Substitutions in a minibinder against a bacterial CENP-V/GFA domain-containing protein

The target was a bacterial CENP-V/GFA domain-containing protein, with this sequence: MSDSATRRSGRCLCGAVSFSVSVPRAKFSICHCSMCRRWSAGPFMAVHCKTDLEFADPEPVGWYESSAWAERGFCSRCGTSLFYRLSNSPEGMLAVSAEAFDDKDDLELKQHIYVDQQPSRYAFADDAPRLTEAEVLAKFGITPQGE

The starting minibinder had this sequence: QTLKERFKKLKAQVQFIQADIFYADESEKEPLKREARRIGKKFFKVARKLLRLRKESRRRMEAFEEIQKKFLSSKDFSSQVNNGYNMIEKALEQ

Predicted starting complex, target first:
């Protein structure tokens, strides 16, 4: 495994949530699913991080269980949408808003996910890979129906 | 460290490595898949011990062993890990 993970700091809009986390790759994905679009007021541009998230002060961090197995972190003072993680296994996966990082200009777009839920009223000009919900779930070995 | 606590830790490691492979650059994927197989082997070993301690039925143990066999052949990593995980979670809820 590469040892190239870099510790990065970030914050919410008002600064009450201030965090650091290890970032293995300076890349972000854009999620077009309807939950992300409603929650973040647009597609969610997120960085896959290690699960070593640390806060200067955890009190203003709110968590909303958006599904049976996932929760979304936000600043309880200003409402900034910040984190997505597994609620039953928070060490299993963490995604962080790309825009929340203090130094973010080197973050590169890797891919779009859930593009079958992307509204037809806008498009992105880049050529990065586009994955549907079914393609994403297949890579995680998840059967969308019945099983 | 209890067997149940070790299972939960390995579950999180499996979940993380699956996500890490998904987000990795293509050149990174083969080393990560090798690490995932190593972690998955430990996961299935601990999971089997938990199922035996709960005296699971012969039929369920045979189904689990078939999932583990397919995992060791490395043909369908994510699906077989999820199948094993779901079987263990159902057993732990009883």
């Amino acid at each position: 495994m590469s040892d190239s993970a870099t510790r990065r700091s970030g914050r919410c809009l008002c600064g009450a949530v201030s965090f650091s986390v290890s970032v293995p790759r300076a890349k972000f994905s854009i999620c077009h699913c309807s939950m992300c679009r409603r929650w973040s007021a647009g597609p969610f541009m997120a960085v896959h991080c290690k699960t070593d998230l640390e806060f200067a002060d955890p009190e203003p961090v709110g968590w909303y269980e958006s599904s049976a197995w996932a929760e979304r972190g936000f600043c309880s003072r200003c409402g900034t949408s910040l984190f997505y993680r597994l609620s039953n296994s928070p060490e299993g996966m963490l995604a962080v808003s790309a825009e929340a990082f203090d130094d973010k200009d080197d973050l590169e777009l890797k891919q779009h996910i859930y593009v079958d839920q992307q509204p037809s009223r806008y498009a992105f000009a880049d050529d990065a890979p586009r994955l549907t919900e079914a393609e994403v779930l297949a890579k995680f070995g998840i059967t969308p129906q019945g099983e | 460290q209890t067997l149940k606590e070790r299972f939960k830790k390995l579950k999180a490691q499996v979940q993380f490595i699956q996500a890490d492979i998904f987000y990795a650059d293509e050149s990174e994927k083969e080393p990560l898949k090798r690490e995932a197989r190593r972690i998955g082997k430990k996961f299935f070993k601990v999971a089997r011990k938990l199922l035996r301690l709960r005296k699971e039925s012969r039929r369920r143990m045979e189904a689990f062993e078939e999932i583990q066999k397919k995992f060791l052949s490395s043909k369908d990593f994510s699906s077989q890990v999820n199948n094993g995980y779901n079987m263990i979670e159902k057993a732990l809820e009883q």

Every structure and every verdict on binding below came from a computed prediction of the interface, not from measurement.

1. With Phe16Tyr in the binder's first helix, binding was predicted to be better. Like phenylalanine, tyrosine lay against target His48 and Lys50 and shared a backbone hydrogen bond with Gly92, although it no longer packed against that glycine. A hydroxyl may suit these polar neighbours, but no new contact explained the gain. This design became the reference, the base for further substitutions and comparisons.

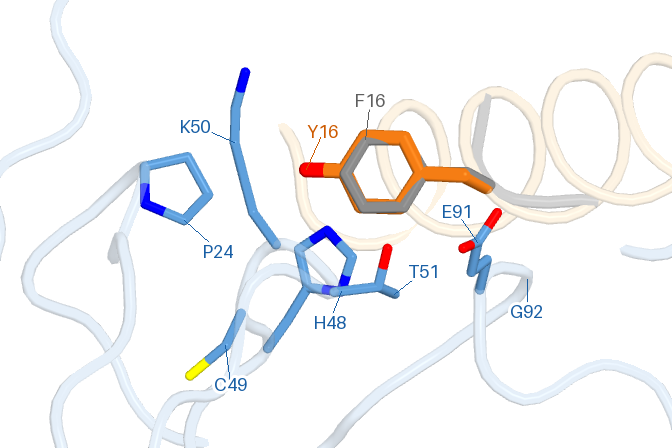
Phe16Tyr, with the old side chain gray, the new one orange and target residues, including His48, Lys50 and Gly92, blue. Only one of the repeated predictions is pictured each time, with dashes for its possible hydrogen bonds; the text goes by what most predictions agree on, which may be fewer bonds.

2. Ser78Asn, Ile88Val and Glu89Asp, all in helix 4, made for a better predicted binder. Asn78 stayed against target Phe140 and added a hydrogen bond to the Lys139 backbone, plausibly because its amide reaches further than serine's hydroxyl. Binder Ser79 gained a bond to the target's Gly141 backbone, while binder Phe22 lost touch with target Ile113. Positions 88 and 89 made no lasting contact, but no single substitution could be credited. All three were carried forward.

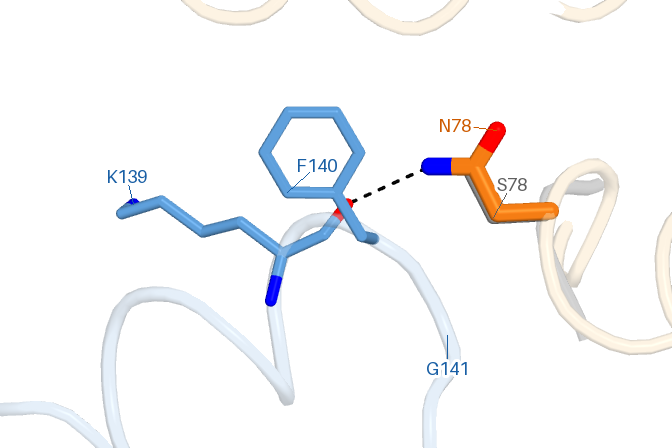
Ser78Asn beside target Lys139, Phe140 and Gly141.

3. In the case of Tyr16Arg, Ser27Asp and Asn83Ser, modelled binding suffered greatly. Arg16 bonded to the backbone of target Glu91 but gave up the ring's contacts with His48 and Lys50, and binder Asp20 lost its bonds to target Arg25 and His48. A positive charge near Lys50 may have been unfavourable, though the other two substitutions, both outside the interface, could not be excluded.

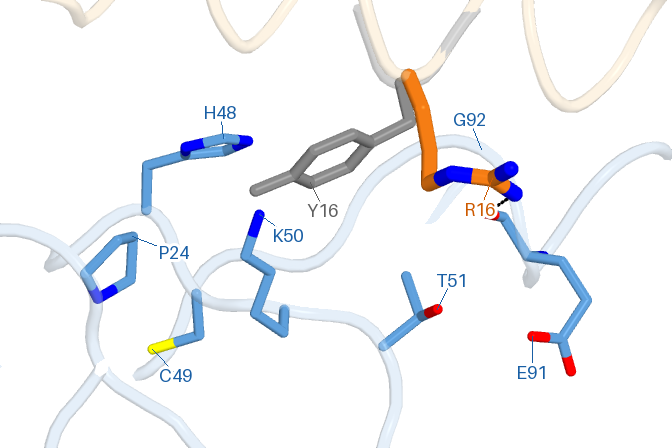
Tyr16Arg with target His48, Lys50, Glu91 and Gly92.

4. Of the reference and the Tyr16Ser design, the better predicted binder was the reference, by a wide margin. Serine preserved the backbone bond to target Gly92 but no longer covered His48 and Lys50, and a new salt bridge from binder Asp20 to target Lys50 did not compensate. This single substitution suggested that the ring's broad surface contributed much beyond the backbone bond.

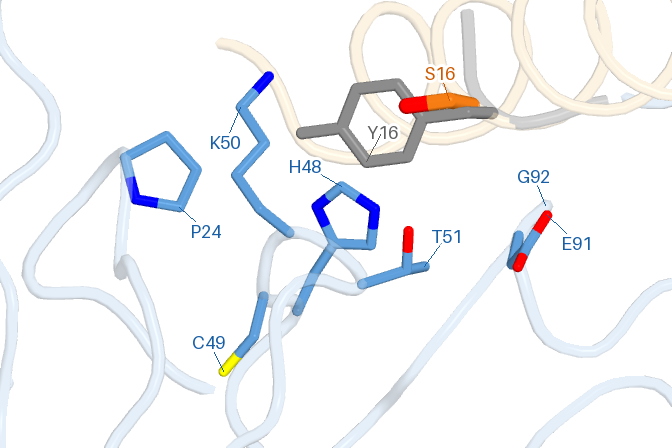
Tyr16Ser with target His48, Lys50 and Gly92.

5. With Glu56Ile in a binder loop, binding was expected to be comparable. Neither the acidic nor the hydrophobic side chain engaged the target consistently, which probably explained the tolerance. The substitution was not kept.

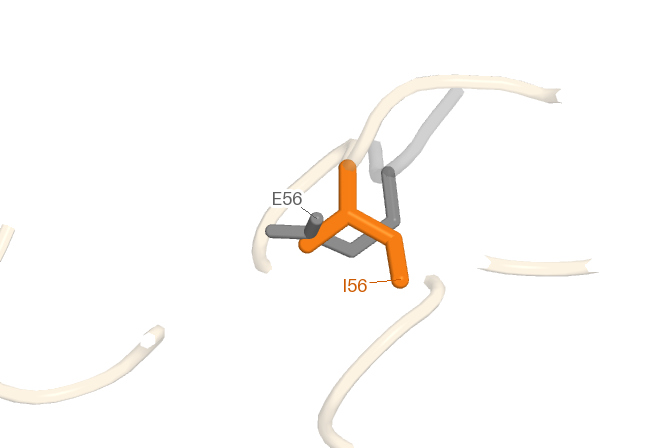
Glu56Ile, with no target residue near enough to show.

6. Phe7Tyr, Ser27Asp and Leu72Gln, in helices 1, 2 and 3 respectively, made for a better binder in the prediction. Each raised polarity, but none of these positions held a stable contact with the target before or after, so the contacts left the gain unexplained. This design became the reference.

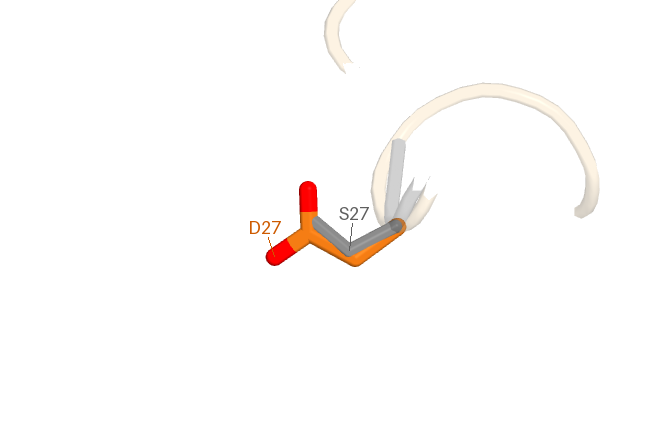
Ser27Asp, with no target residue within drawing distance.

7. As for Asp20Glu in helix 1, predicted binding suffered severely. Glutamate retained the salt bridge to target Arg25 and the hydrogen bond to His48. However, binder Tyr16 lost its packing against target His48, as did binder Glu28 against Arg25, although binder Tyr23 gained a backbone bond to that arginine. The extra methylene probably unsettled a closely fitted cluster, even with the charge conserved.

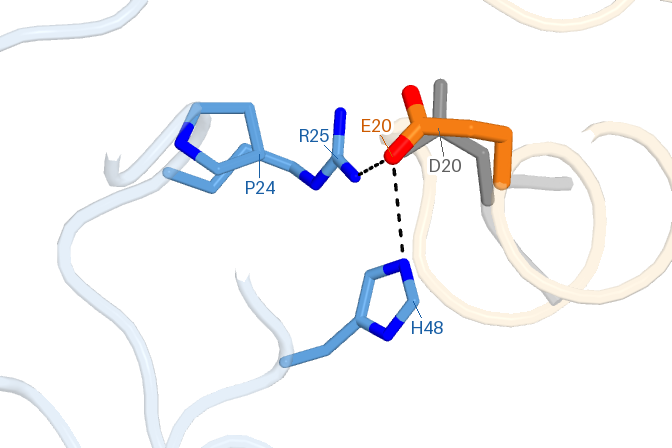
Asp20Glu with target Pro24, Arg25 and His48.

8. Between the reference and the design with Ala12Tyr, Tyr16Thr and Phe22Met in helix 1, the reference was by far the better computed binder. The variant could not be placed reliably on the target. In the reference, Ala12 met target Glu91, Tyr16 covered target His48, Lys50 and Gly92, and Phe22 nestled among target Gln111, Leu131, Val136, Lys139 and Phe140. Removing two rings or crowding position 12 could each have been responsible.

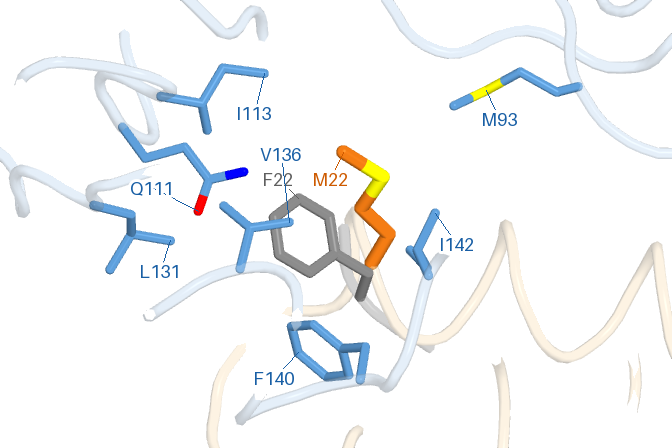
Phe22Met among target Gln111, Leu131, Val136 and Phe140.

9. With Tyr23Met, Gln72Leu and Asn82Gly, binding was predicted to be far poorer. Met23, at the end of helix 1, touched target Lys27, Phe28 and Lys110 as well as tyrosine's partner His48, while position 72 stayed outside the interface. Gly82, lacking the side-chain amide, lost the hydrogen bonds from helix 4 to the target backbone at Phe140 and Gly141. Binder Asp20 also lost its bond to target His48. These polar losses may have outweighed the wider packing.

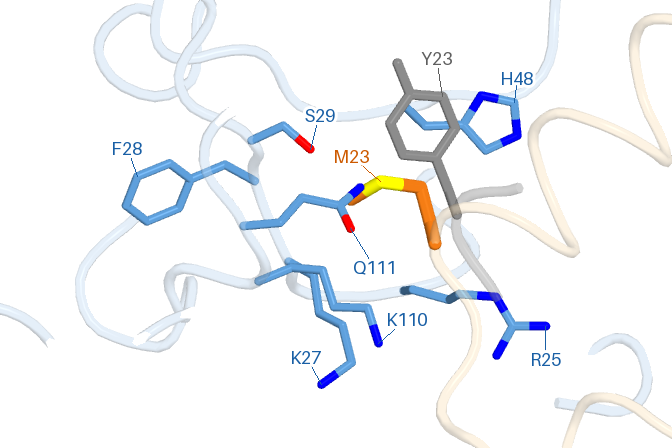
Tyr23Met with target Lys27, Phe28, His48 and Lys110.

10. Ala12Gly, Tyr16Trp and Tyr23Gln made for a worse modelled binder. Trp16 kept tyrosine's contacts, reached target Pro24 and bonded to the Cys49 backbone, and Gln23 added hydrogen bonds to target Ser29 and Lys110. Gly12 only grazed target Glu91, where alanine had rested. Glycine may also have loosened helix 1, but the three effects could not be separated.

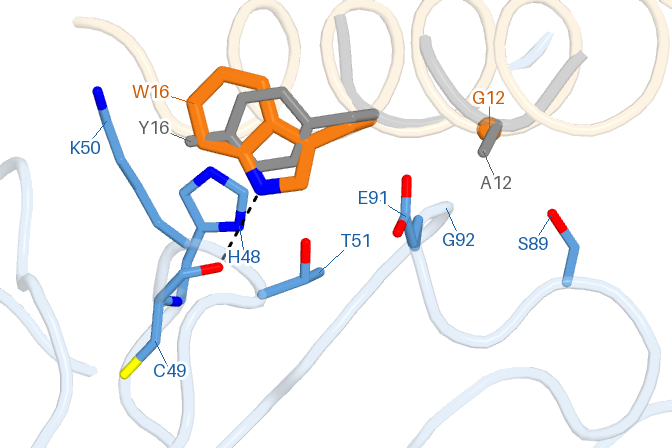
Tyr16Trp and Ala12Gly with target His48, Cys49, Lys50 and Glu91.

11. In the case of Gln15Asn, Asp25Asn and Leu32Ala, predicted binding suffered heavily. Asn15 in helix 1 preserved glutamine's contacts with target Leu86, Ser89 and Gly92, and Ala32 in helix 2 lost only a glancing touch of target Arg25. In the intervening loop, neutral Asn25 leaned on that arginine and forfeited the salt bridge to target Lys27. The missing charge was a plausible cause, as was the loss of binder Asp20's bond to target His48.

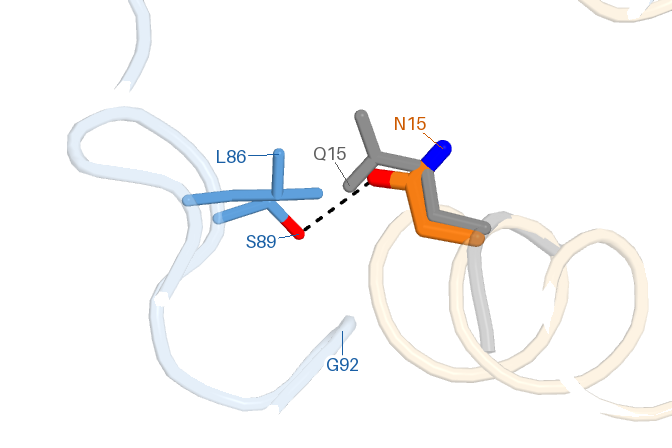
Gln15Asn with target Leu86, Ser89 and Gly92.

12. Of the reference and the Ser79Thr design, neither was predicted to be the better binder. Threonine merely brushed target Gly141, whose backbone had formed a hydrogen bond with serine. That bond from helix 4 therefore seemed dispensable, and the reference stayed as it was.

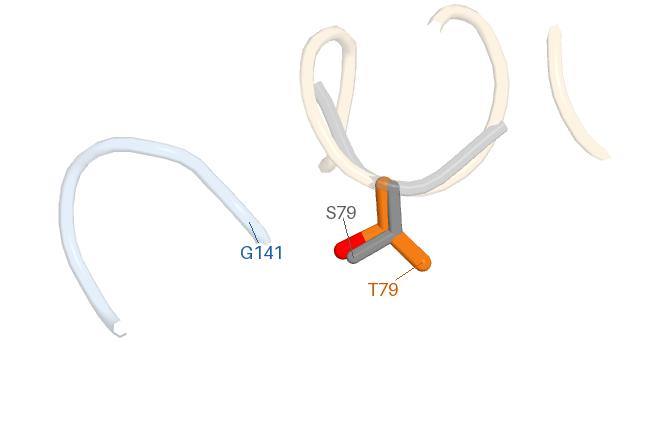
Ser79Thr beside target Gly141.

13. With Ala12Thr, Phe22Tyr and Leu32Lys, binding was expected to be much poorer. No dependable bound arrangement emerged. A hydroxyl at position 22 may have been ill suited to the nonpolar target residues Leu131, Val136 and Phe140. Alternatively, branched Thr12 may have fitted badly against target Glu91, or Lys32 may have repelled target Arg25.

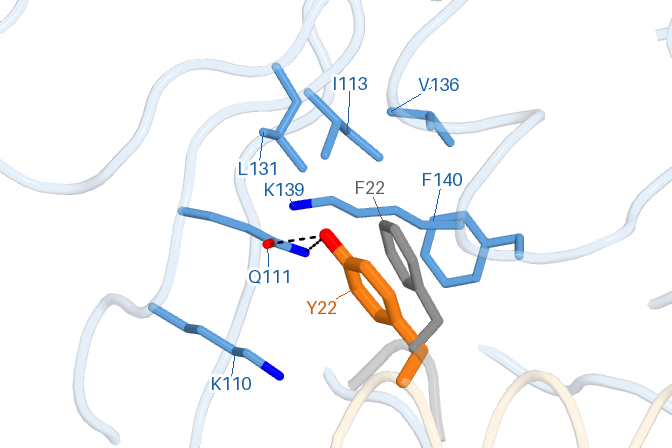
Phe22Tyr among target Gln111, Leu131, Val136 and Phe140.

14. Ala19Glu, Ala24Gly and Glu28Gln made for a far worse predicted binder, whose position on the target was uncertain. In the reference, Ala19 lightly touched target His48, Met93 and Phe140, the Ala24 backbone bonded to target Lys110, and Glu28 formed a salt bridge with target Arg25. A bulky charge at 19, a looser loop at 24 and a neutral residue at 28 were all possible causes.

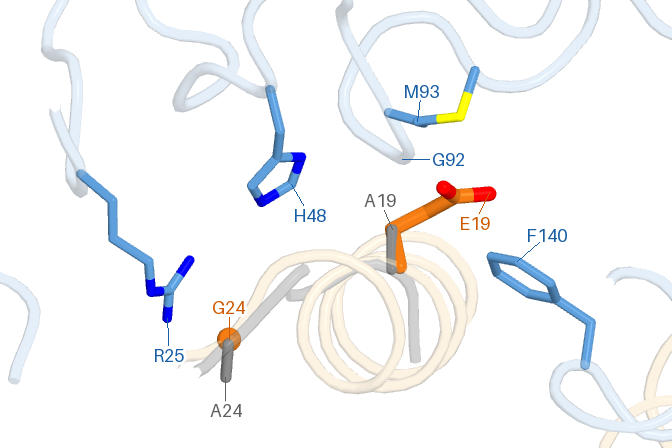
Ala19Glu and Ala24Gly, laid onto the reference pose, with target Arg25, His48, Met93 and Phe140.

15. As for Gln18Ser, Asp20Glu and Asn86Leu, computed binding suffered greatly. Position 18 still only skimmed target Phe140, and position 86 made no persistent contact. Glu20 kept its polar bonds, but binder Tyr16 and Glu28 again lost their packing against target His48 and Arg25, respectively. The resemblance to design 7 suggested that Asp20Glu was enough to explain the decline.

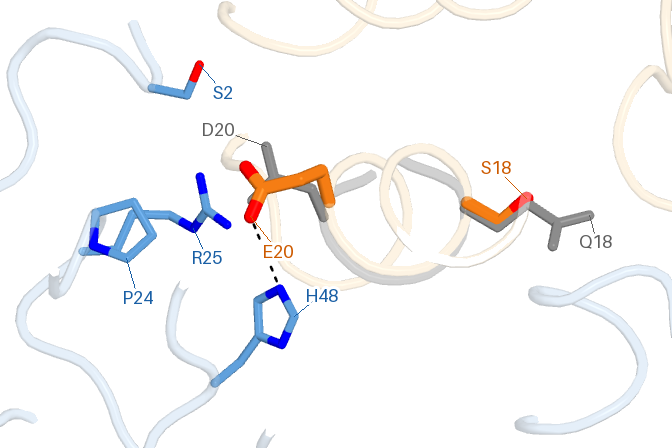
Asp20Glu and Gln18Ser with target Pro24, Arg25 and His48.

16. Between the reference and the design with Asp20Gln, Tyr23His and Ala24Asn, prediction strongly favoured the reference. The variant gave no trustworthy complex. Neutral Gln20 could not have reproduced the salt bridge to target Arg25, and the other substitutions may have disturbed the ring contact with target His48 and the loop's bond to target Lys110.

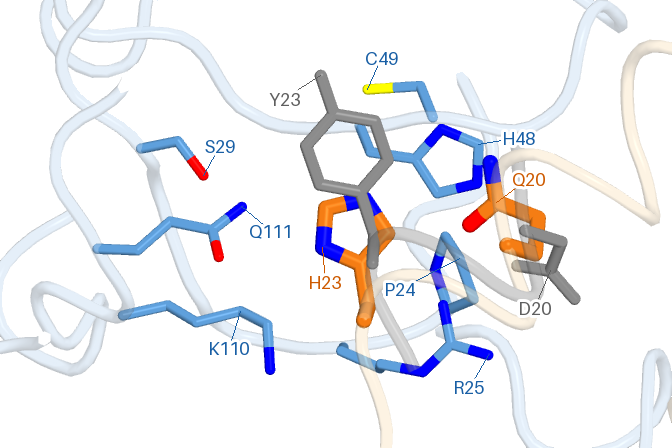
Tyr23His and Asp20Gln, laid onto the reference pose, with target Arg25, His48 and Lys110.

17. With Asp25Arg, Glu28Asp and Asn82Lys, binding was predicted to be far poorer. The modelled placement was too uncertain for new contacts to be read. Binder Arg25 may have repelled target Lys27, the shorter Asp28 may have fallen short of target Arg25, and Lys82 may have lost asparagine's bonds to the target backbone.

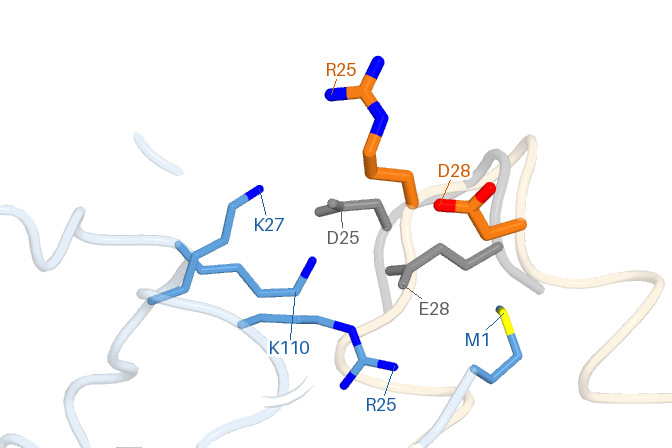
Asp25Arg and Glu28Asp, laid onto the reference pose, with target Arg25, Lys27 and Lys110.

Design 6 was the best overall, with a confidently modelled interface and far better predicted binding than the start. It carried Phe7Tyr, Phe16Tyr, Ser27Asp, Leu72Gln, Ser78Asn, Ile88Val and Glu89Asp, giving this sequence: QTLKERYKKLKAQVQYIQADIFYADEDEKEPLKREARRIGKKFFKVARKLLRLRKESRRRMEAFEEIQKKFQSSKDFNSQVNNGYNMVDKALEQ

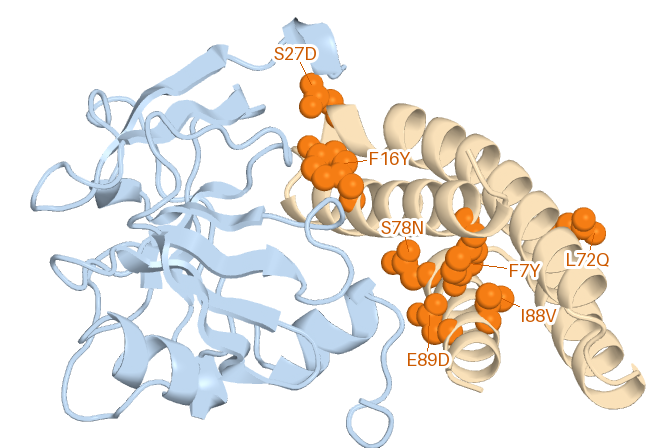
The final complex, with the target pale blue, the binder pale orange and side chains that differ from the start as orange spheres.

The predictions favoured an interface built on binder helix 1. The firmest evidence supported tyrosine at 16, against target His48 and Lys50, and aspartate at 20, bonded to target Arg25 and His48. Serine at 16 and glutamate at 20 were each very costly on their own.

Combined substitutions gave more tentative support to phenylalanine at 22, in the target's largely hydrophobic patch, tyrosine at 23, and alanines at 12, 19 and 24. They also favoured Asp25 and Glu28 opposite target Lys27 and Arg25, and asparagines at 78 and 82 to bond the target backbone from Lys139 to Gly141. Binder Gln15 completed the interface at target Leu86, Ser89 and Gly92. The predictions argued against removing the interface rings, neutralising or reversing the acidic contacts, and assuming that more contacts meant a better design.